Designing a minibinder for a Maribacter racemase family protein

The target is an aspartate/glutamate racemase family protein from Maribacter. Its site is mostly helical, with contributions from strands and loops, and mixes hydrophobic and polar surfaces.

Target sequence: MTRVGVLGTTGTILAKVYPEVLSKYGIEVIQPSEDIQDLFVHPSIYDTRYGIKAFSNPVHQKAKENLSMAATYLSRKGAQAVILGCTEIPLAIQYEKIENSLIIDATTVLASALIRESKKMEQLV

Starting binder, 86 residues: MKKLELIFVDVYESKAKIAINHLSKKGDPTEDFKEFLKILKKAKKYLGKKSSKKSKKEEAKEMIKEIKSHLKFFNENYPDVPVFNN

Modelled complex:
């Protein structure tokens, strides 16, 4: 895996968190263009009429559709996986794949790895 | 293939350090994010062990709980920190 997309809060995107960290591992990061971030990602989290912070049970259909559009954009830019880089976006994107790209929730990956490591040590006995 | 879990620990560490710098510039307390850094370092050590030392299932569950609890707490209580909820 050498090219990944990231969906995250505008602060995370502007700070270049994922590009700077993942470049140390030889992984290229595709972030949304300014237009995709401003029109589709940011409002899907923060817009008071439909954003996930205002409506999360259930998540508003417009937020789901706009975040899926942003994920599709990243997939079509050549991302092999799209990372869900904040705790809100997994509420709207609950499928495991979009087009030919995997969906990866960072918190789920970390939790699963900790459990897997605990089981590995049990098996050594 | 690189272990994604170690990469995500590095991401969360980067976010916590950015939050600490942001809060420090405003003169605000930083201890919540410093504590998160301690939890992340513990998790990174746990995941990176090559030792045959037995790791307890309870320790893994506690680290997961603390990481998720801190992320939820930051989301709810630090709306103005750029890399958490902003």
């Amino acid at each position: 895996m050498t090219r990944v997309g990231v969906l995250g809060t505008t602060g995370t995107i502007l700070a270049k968190v994922y590009p700077e960290v993942l470049s140390k591992y030889g992984i290229e990061v595709i972030q949304p263009s300014e237009d995709i971030q401003d029109l589709f990602v940011h409002p899907s989290i923060y817009d008071t009429r439909y954003g996930i912070k205002a409506f999360s049970n259930p998540v508003h259909q417009k937020a789901k559709e706009n975040l899926s559009m942003a994920a599709t954009y990243l997939s079509r830019k050549g991302a092999q996986a799209v990372i869900l880089g904040c705790t809100e976006i997994p509420l709207a994107i609950q499928y495991e794949k979009i087009e030919n790209s995997l969906i990866i929730d960072a918190t789920t990956v970390l939790a699963s790895a900790l459990i897997r490591e605990s089981k590995k040590m049990e098996q050594l006995v | 293939m690189k272990k994604l879990e170690l990469i995500f620990v590095d991401v969360y560490e980067s976010k916590a350090k950015i939050a600490i710098n942001h809060l420090s510039k405003k003169g605000d307390p930083t201890e919540d994010f410093k504590e998160f850094l301690k939890i992340l370092k513990k998790a990174k050590k746990y995941l990176g062990k090559k030792s045959s030392k037995k790791s307890k299932k309870e320790e893994a569950k506690e680290m997961i709980k603390e990481i998720k609890s801190h992320l939820k707490f930051f989301n709810e209580n630090y709306p103005d920190v750029p890399v958490f909820n902003n």

At the start, the binder's first helix lies against target Tyr18, Tyr25 and Leu110, its second and third helices meet target Leu114, and its tail reaches target Gly11 and Thr12. All structures and binding outcomes here are computed predictions, not measurements. Each mutant is made from, and compared with, the incumbent, the best binder so far.

What follows from p.Ser55Ile + p.Lys57Val + p.Ile64Gly? Predicted binding is stronger, and this mutant becomes the incumbent. In the binder's third helix, Gly64 gives up the isoleucine's packing against target Ala111, Leu114 and Ile115, while binder Lys61 settles onto Ile115. The new Ile55 and Val57 only graze the target. Removing bulk may let the helices fit together better, but no mutation is tested alone.

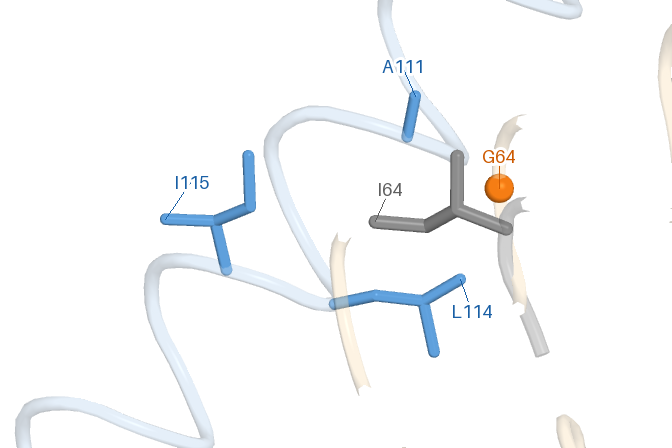
The p.Ile64Gly mutation, with the old side chain in gray, the new residue in orange, and target Ala111, Leu114 and Ile115 in blue. Each close-up shows one of several predicted models, with close polar atoms joined by dashes; the text counts only contacts that most of the models share.

How does p.Lys54Asp + p.Met63Asn fare? It weakens predicted binding and is discarded. Binder Met63 rests on target Leu114, which the shorter, polar asparagine hardly reaches, and in the binder's loop Asp54 loses the lysine's faint contacts. Poorer cover for a hydrophobic leucine is a plausible cause.

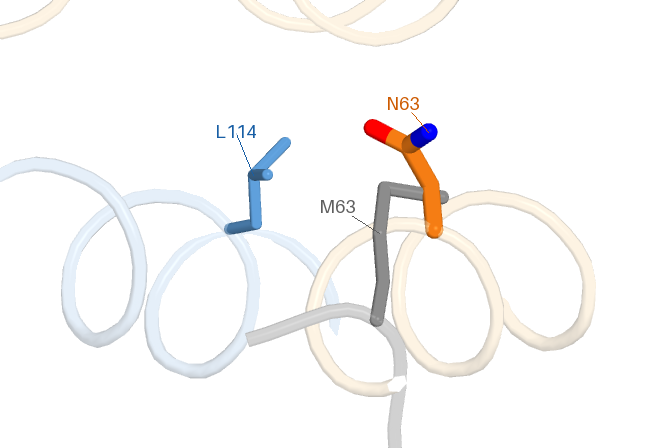
The p.Met63Asn mutation beside target Leu114.

What does p.Leu47Thr + p.Lys49Thr do? Predicted binding is much weaker, so the incumbent stays. Leu47, in the binder's second helix, covers target Ala113 and Leu114, whereas threonine only brushes Leu114. Binder Lys49 has just a glancing contact with target Glu117 to lose, so the missing leucine probably matters more.

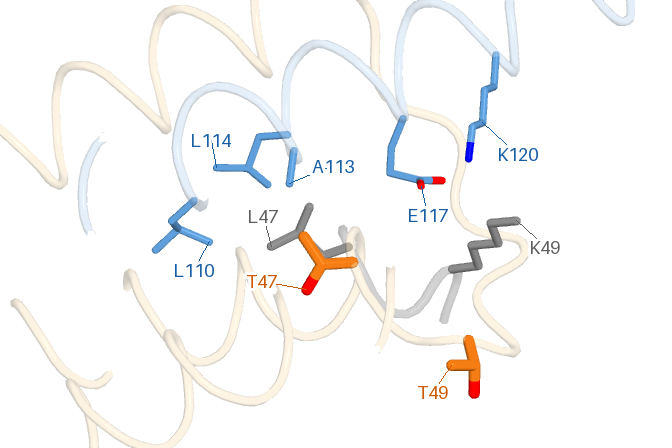
The p.Leu47Thr + p.Lys49Thr mutations near target Ala113, Leu114 and Glu117.

Where does p.Ile7Ala + p.Lys68Tyr lead? It gives stronger predicted binding, and both mutations are kept. In the binder's first helix, Ala7 still meets target Leu22 and Tyr25, and its neighbors Leu6 and Asp10 gain packing against that tyrosine. Binder Tyr68 retains the lysine's contact with target Thr107 and adds Thr87. A snugger helix, the broad aromatic ring or both could be responsible.

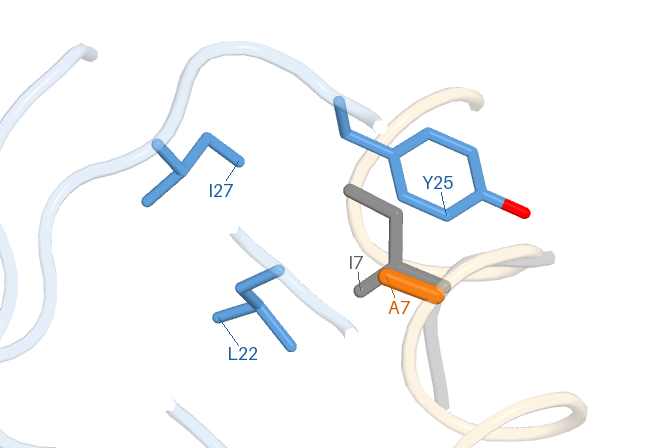
The p.Ile7Ala mutation with target Leu22, Tyr25 and Ile27.

What is the effect of p.Leu71Gln + p.Asn75Asp? Predicted binding is weaker, and neither is retained. Binder position 71 stays at the fringe of target Thr87 and Thr107. Binder Asn75 hydrogen-bonds to target Thr87 and Glu88; aspartate keeps the Thr87 bond but sets a negative charge beside Glu88. Repulsion is one possible cause, and the loss of a hydrophobic leucine is another.

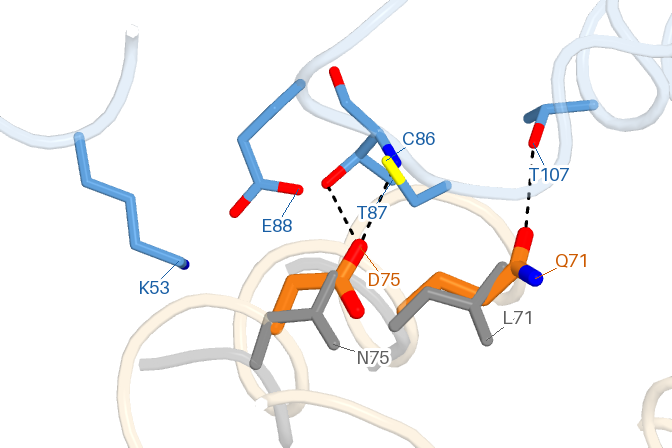
The p.Leu71Gln + p.Asn75Asp mutations near target Lys53, Thr87, Glu88 and Thr107.

How does p.Leu4Ser + p.Pro82Glu + p.Val83Ala compare? This mutant is dropped, with much weaker predicted binding. Binder Leu4 leans on target Ile104, a contact the small, polar serine loses. In the binder's tail, Ala83 preserves the backbone hydrogen bond to target Thr12, and Glu82 adds one to target Thr9. Lost hydrophobic packing may explain the result, as may a tail loosened by removing proline.

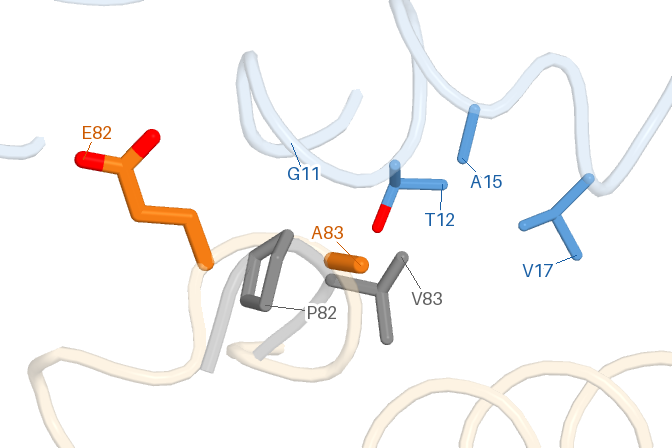
The p.Pro82Glu + p.Val83Ala mutations beside target Gly11, Thr12, Ala15 and Val17.

What comes of p.Val57Lys + p.Asn86Gln? Predicted binding is about the same, and the incumbent stands. Binder position 57 touches the target only lightly with either residue. The binder's terminal Gln86 keeps a backbone hydrogen bond to target Tyr46 and adds main-chain bonds to target Thr10 and Gly11, without evident net benefit.

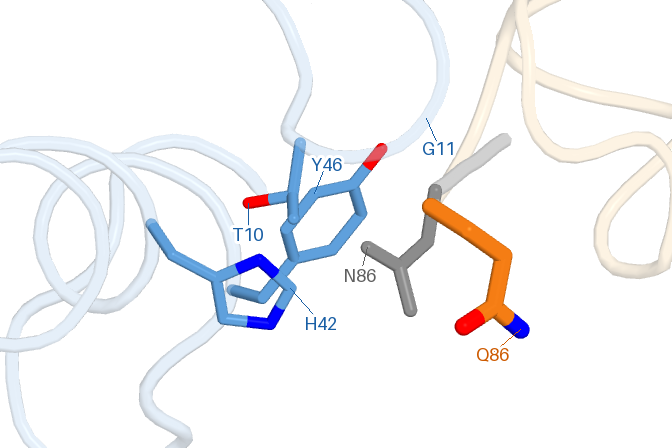
The p.Asn86Gln mutation with target Thr10, Gly11, His42 and Tyr46.

What happens with p.Glu5Leu + p.Phe8Ile + p.Val83His? Predicted binding becomes much weaker, and the mutant is set aside. Binder Phe8 fills a hydrophobic pocket of target Tyr18, Ile83, Ile104, Ala106 and Val109; the shorter, branched isoleucine meets target Leu110 instead. Binder Leu5 trades a salt bridge with target Arg116 for more packing, and binder His83 trades the bond to target Thr12 for contact with Ala15. The vacated pocket is the leading suspect, though all three could contribute.

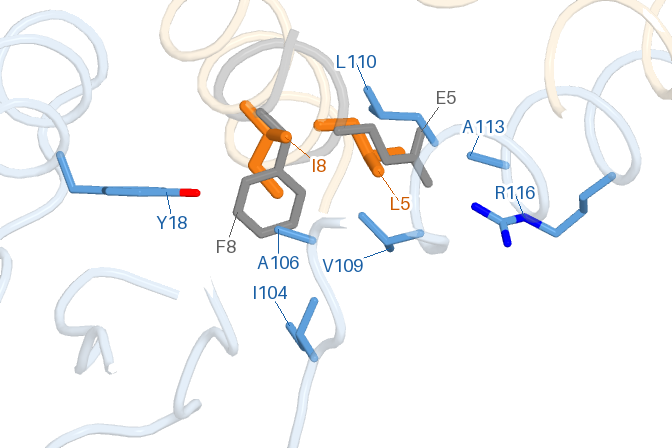
The p.Glu5Leu + p.Phe8Ile mutations among target Tyr18, Ile104, Val109, Leu110 and Arg116.

How does the design respond to p.Lys3Ile + p.Ala7Trp? Its predicted binding is weaker, so the incumbent remains. Binder position 3 contacts target Tyr25 either way. Trp7 reaches beyond target Leu22 and Tyr25 to Met1, Val4 and Ile27, but binder Leu6 comes off target Tyr25 and binder Val11 off target Val17. The large ring may prop the helix away from the surface.

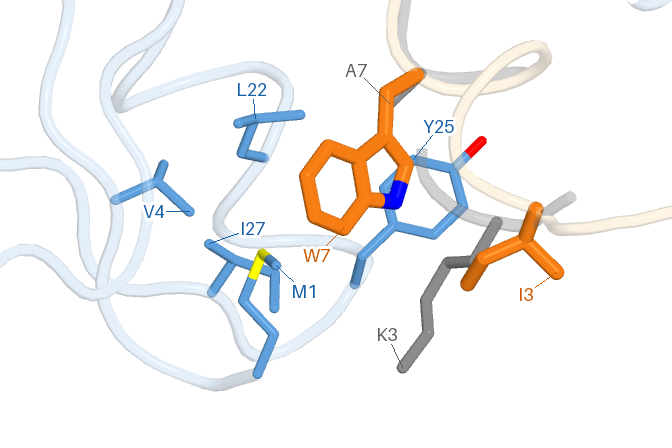
The p.Lys3Ile + p.Ala7Trp mutations with target Met1, Val4, Leu22, Tyr25 and Ile27.

What results from p.Tyr46Leu + p.Glu76Asp? Predicted binding is stronger, making this the new incumbent. In the binder's second helix, Leu46 sits against target Leu114 and Glu117, which the tyrosine only skims. Binder Glu76 has no stable partner, whereas Asp76 forms a salt bridge with target Lys53, despite lying near target Glu88. Either the closer packing or the charge pair could supply the gain.

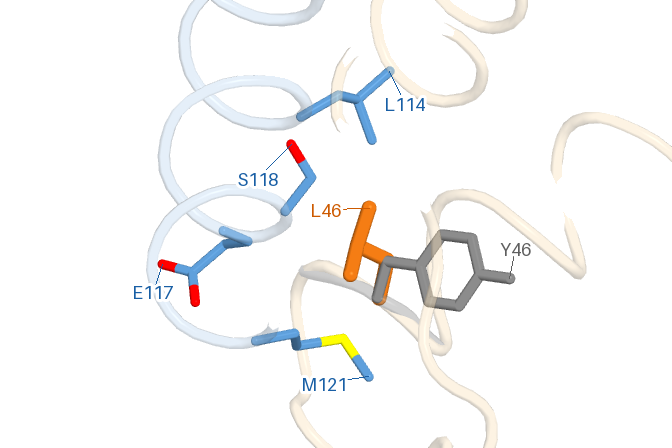
The binder's p.Tyr46Leu mutation near target Leu114, Glu117, Ser118 and Met121.

How does p.Phe8Met + p.Gly64Leu + p.Lys72Arg turn out? Much weaker predicted binding rules it out. Within the target pocket, binder Met8 holds only Tyr18 and Ala106, and binder Arg72 loses the lysine's contact with target Thr87. Binder Leu64 adds packing on target Leu110, Ala111, Leu114 and Ile115, yet does not rescue the mutant. A flexible methionine seems a poor substitute for the ring, though bulk at 64 may also hurt.

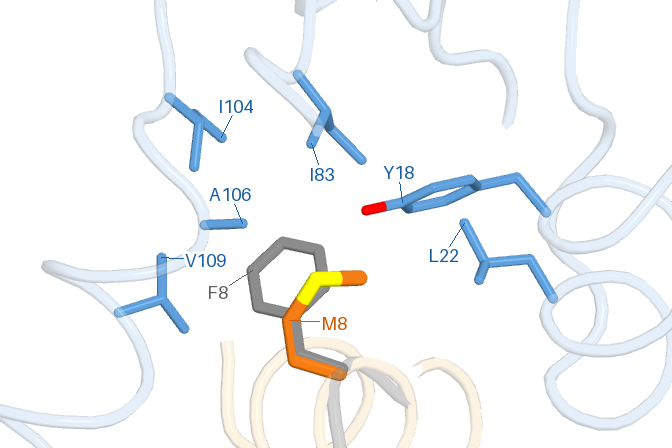
The p.Phe8Met mutation among target Tyr18, Ile83, Ile104, Ala106 and Val109.

What does p.Leu71Gln + p.Asn75Asp do on this incumbent? Predicted binding is again weaker, and the pair is left out. Binder Gln71 scarcely meets target Thr87, while binder Asp75 again replaces a hydrogen bond to target Glu88 with a like-charge contact. Elsewhere, binder Ile67 loses its packing on target Leu110. The two mutations' effects remain entangled.

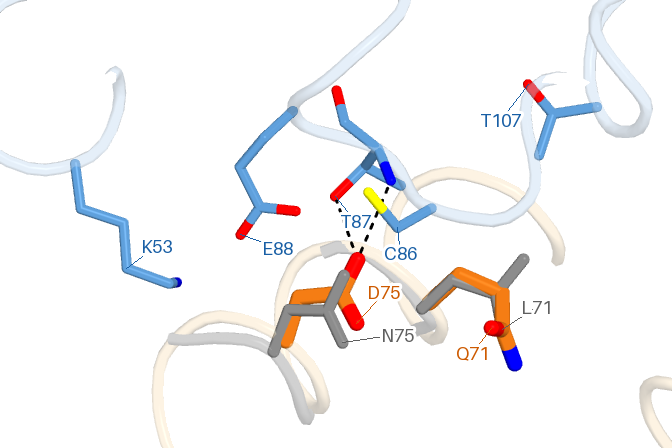
The p.Leu71Gln + p.Asn75Asp mutations beside target Lys53, Thr87 and Glu88.

And what about p.Glu5Leu + p.Leu71Gln + p.Asn75Asp? This too shows weaker predicted binding and is not kept. Binder Leu5 gains target Val109 and Leu110 but forfeits the salt bridge to Arg116. Binder Gln71 now hydrogen-bonds to target Thr107, while binder Asp75 still faces target Glu88. The added contacts apparently do not offset the costs.

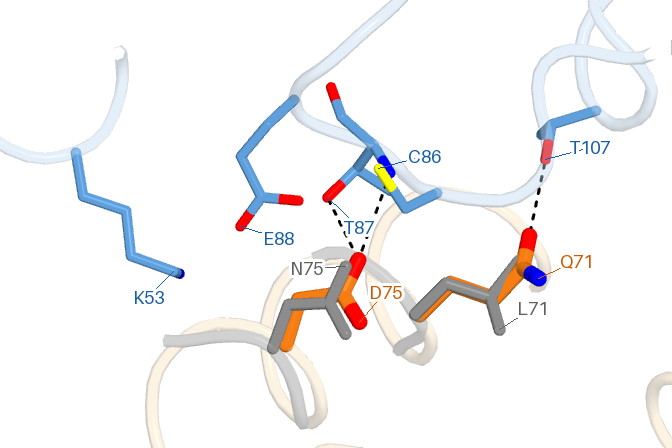
The p.Leu71Gln + p.Asn75Asp mutations with target Thr87, Glu88 and Thr107.

How does p.Lys56Thr + p.Phe74Trp perform? Predicted binding is essentially unchanged, and the incumbent holds. Binder loop position 56 grazes target Ser118 and Glu122 before and after, and neither aromatic residue at binder position 74 has a lasting target contact. Both probably lie too far outside the interface to matter much.

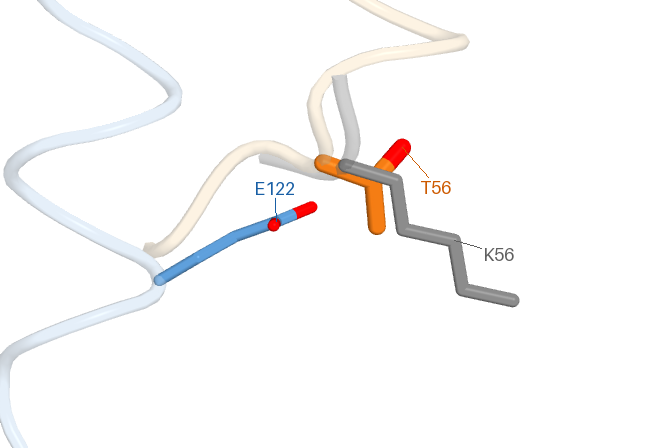
The p.Lys56Thr mutation near target Glu122.

What is the outcome of p.Lys54Leu + p.Asn75Asp? It leaves predicted binding about level and is not adopted. Binder Leu54 nestles against target Met121 and Glu122, where lysine makes only a faint contact with Met121. Binder Asp75 again sits by target Glu88. Either the new packing cancels a penalty from aspartate, or aspartate costs little and p.Leu71Gln accounts for the earlier losses.

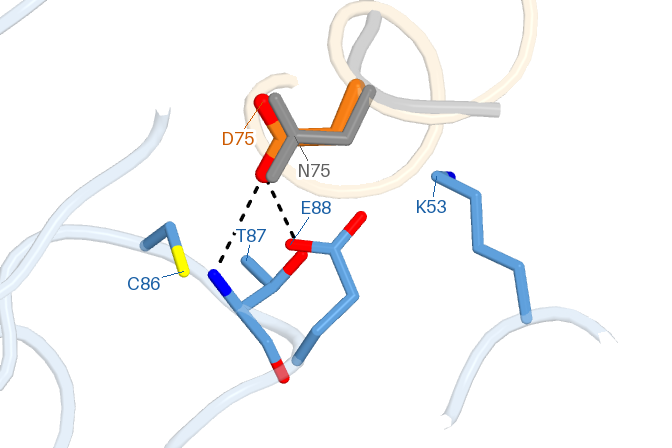
The p.Asn75Asp mutation with target Lys53, Cys86, Thr87 and Glu88.

Where does p.Phe8Ser + p.Gly64Asn + p.Val83Tyr leave the design? Predicted binding is much weaker, and the mutant is discarded. Binder Ser8 retains only a trace of contact with target Ala106, and binder Tyr83 loses the backbone bond to target Thr12. Binder Asn64 gains a hydrogen bond to the backbone of target Ala111. An emptied pocket fits the other Phe8 replacements, although none of them occurs alone.

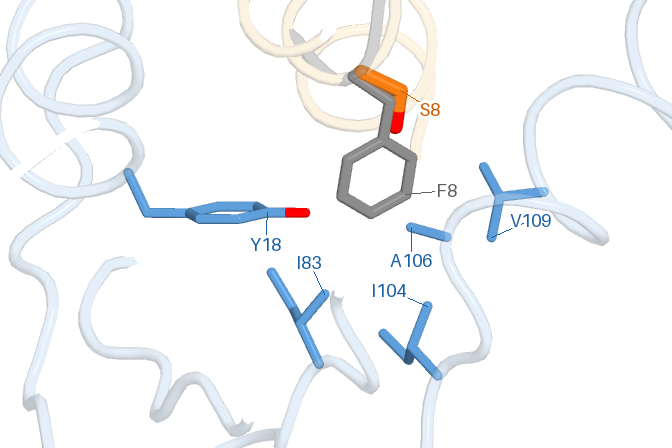
The p.Phe8Ser mutation among target Tyr18, Ile83, Ile104, Ala106 and Val109.

What does p.Asp10Arg + p.Ser51Asp bring? There is no clear change in predicted binding, so the incumbent stays. Like the aspartate, binder Arg10 both lies against and hydrogen-bonds to target Tyr25, and it also reaches target Val21. Binder position 51 stays marginal to target Met121. The preserved tyrosine contact may explain why reversing the charge is tolerated.

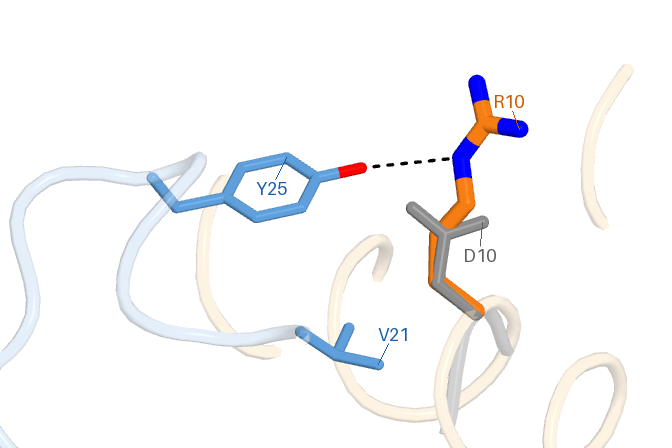
The p.Asp10Arg mutation beside target Val21 and Tyr25.

The best design overall carries p.Ile7Ala + p.Tyr46Leu + p.Ser55Ile + p.Lys57Val + p.Ile64Gly + p.Lys68Tyr + p.Glu76Asp. Its predicted binding is much stronger than the starting binder's, and its interface is modelled with confidence.

Final sequence: MKKLELAFVDVYESKAKIAINHLSKKGDPTEDFKEFLKILKKAKKLLGKKSSKKIKVEEAKEMGKEIYSHLKFFNDNYPDVPVFNN

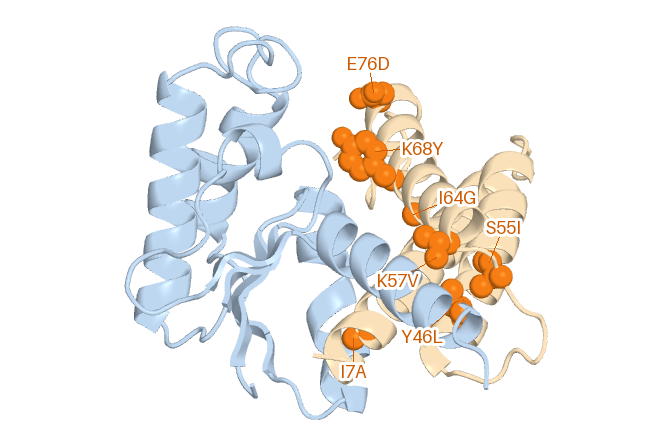
The final complex, with the target in pale blue, the binder in pale orange and side chains that differ from the start as orange spheres.

The predictions favor a well-fitted hydrophobic core, although grouped mutations make each position's role an inference. Binder position 8 is best served by phenylalanine in the pocket between target Tyr18 and Ile104, supported by binder Leu4. Target Leu114 is best covered by nonpolar side chains, here binder Leu46, Leu47 and Met63. Small residues are favored at binder positions 7 and 64, where larger ones make more contacts but appear in designs with weaker predicted binding.

Around that core, the predictions favor binder Tyr68 against target Thr87 and Thr107, and binder Asp76 paired with target Lys53. The best design also keeps binder Glu5 opposite target Arg116 and the backbone bond from binder Val83 to target Thr12. Binder positions 10, 51, 56 and 74 appear tolerant of the mutations tried. The predictions argue against replacing Phe8, putting polar residues at binder positions 4, 47 or 63, placing tryptophan at 7, and combining Gln71 with Asp75.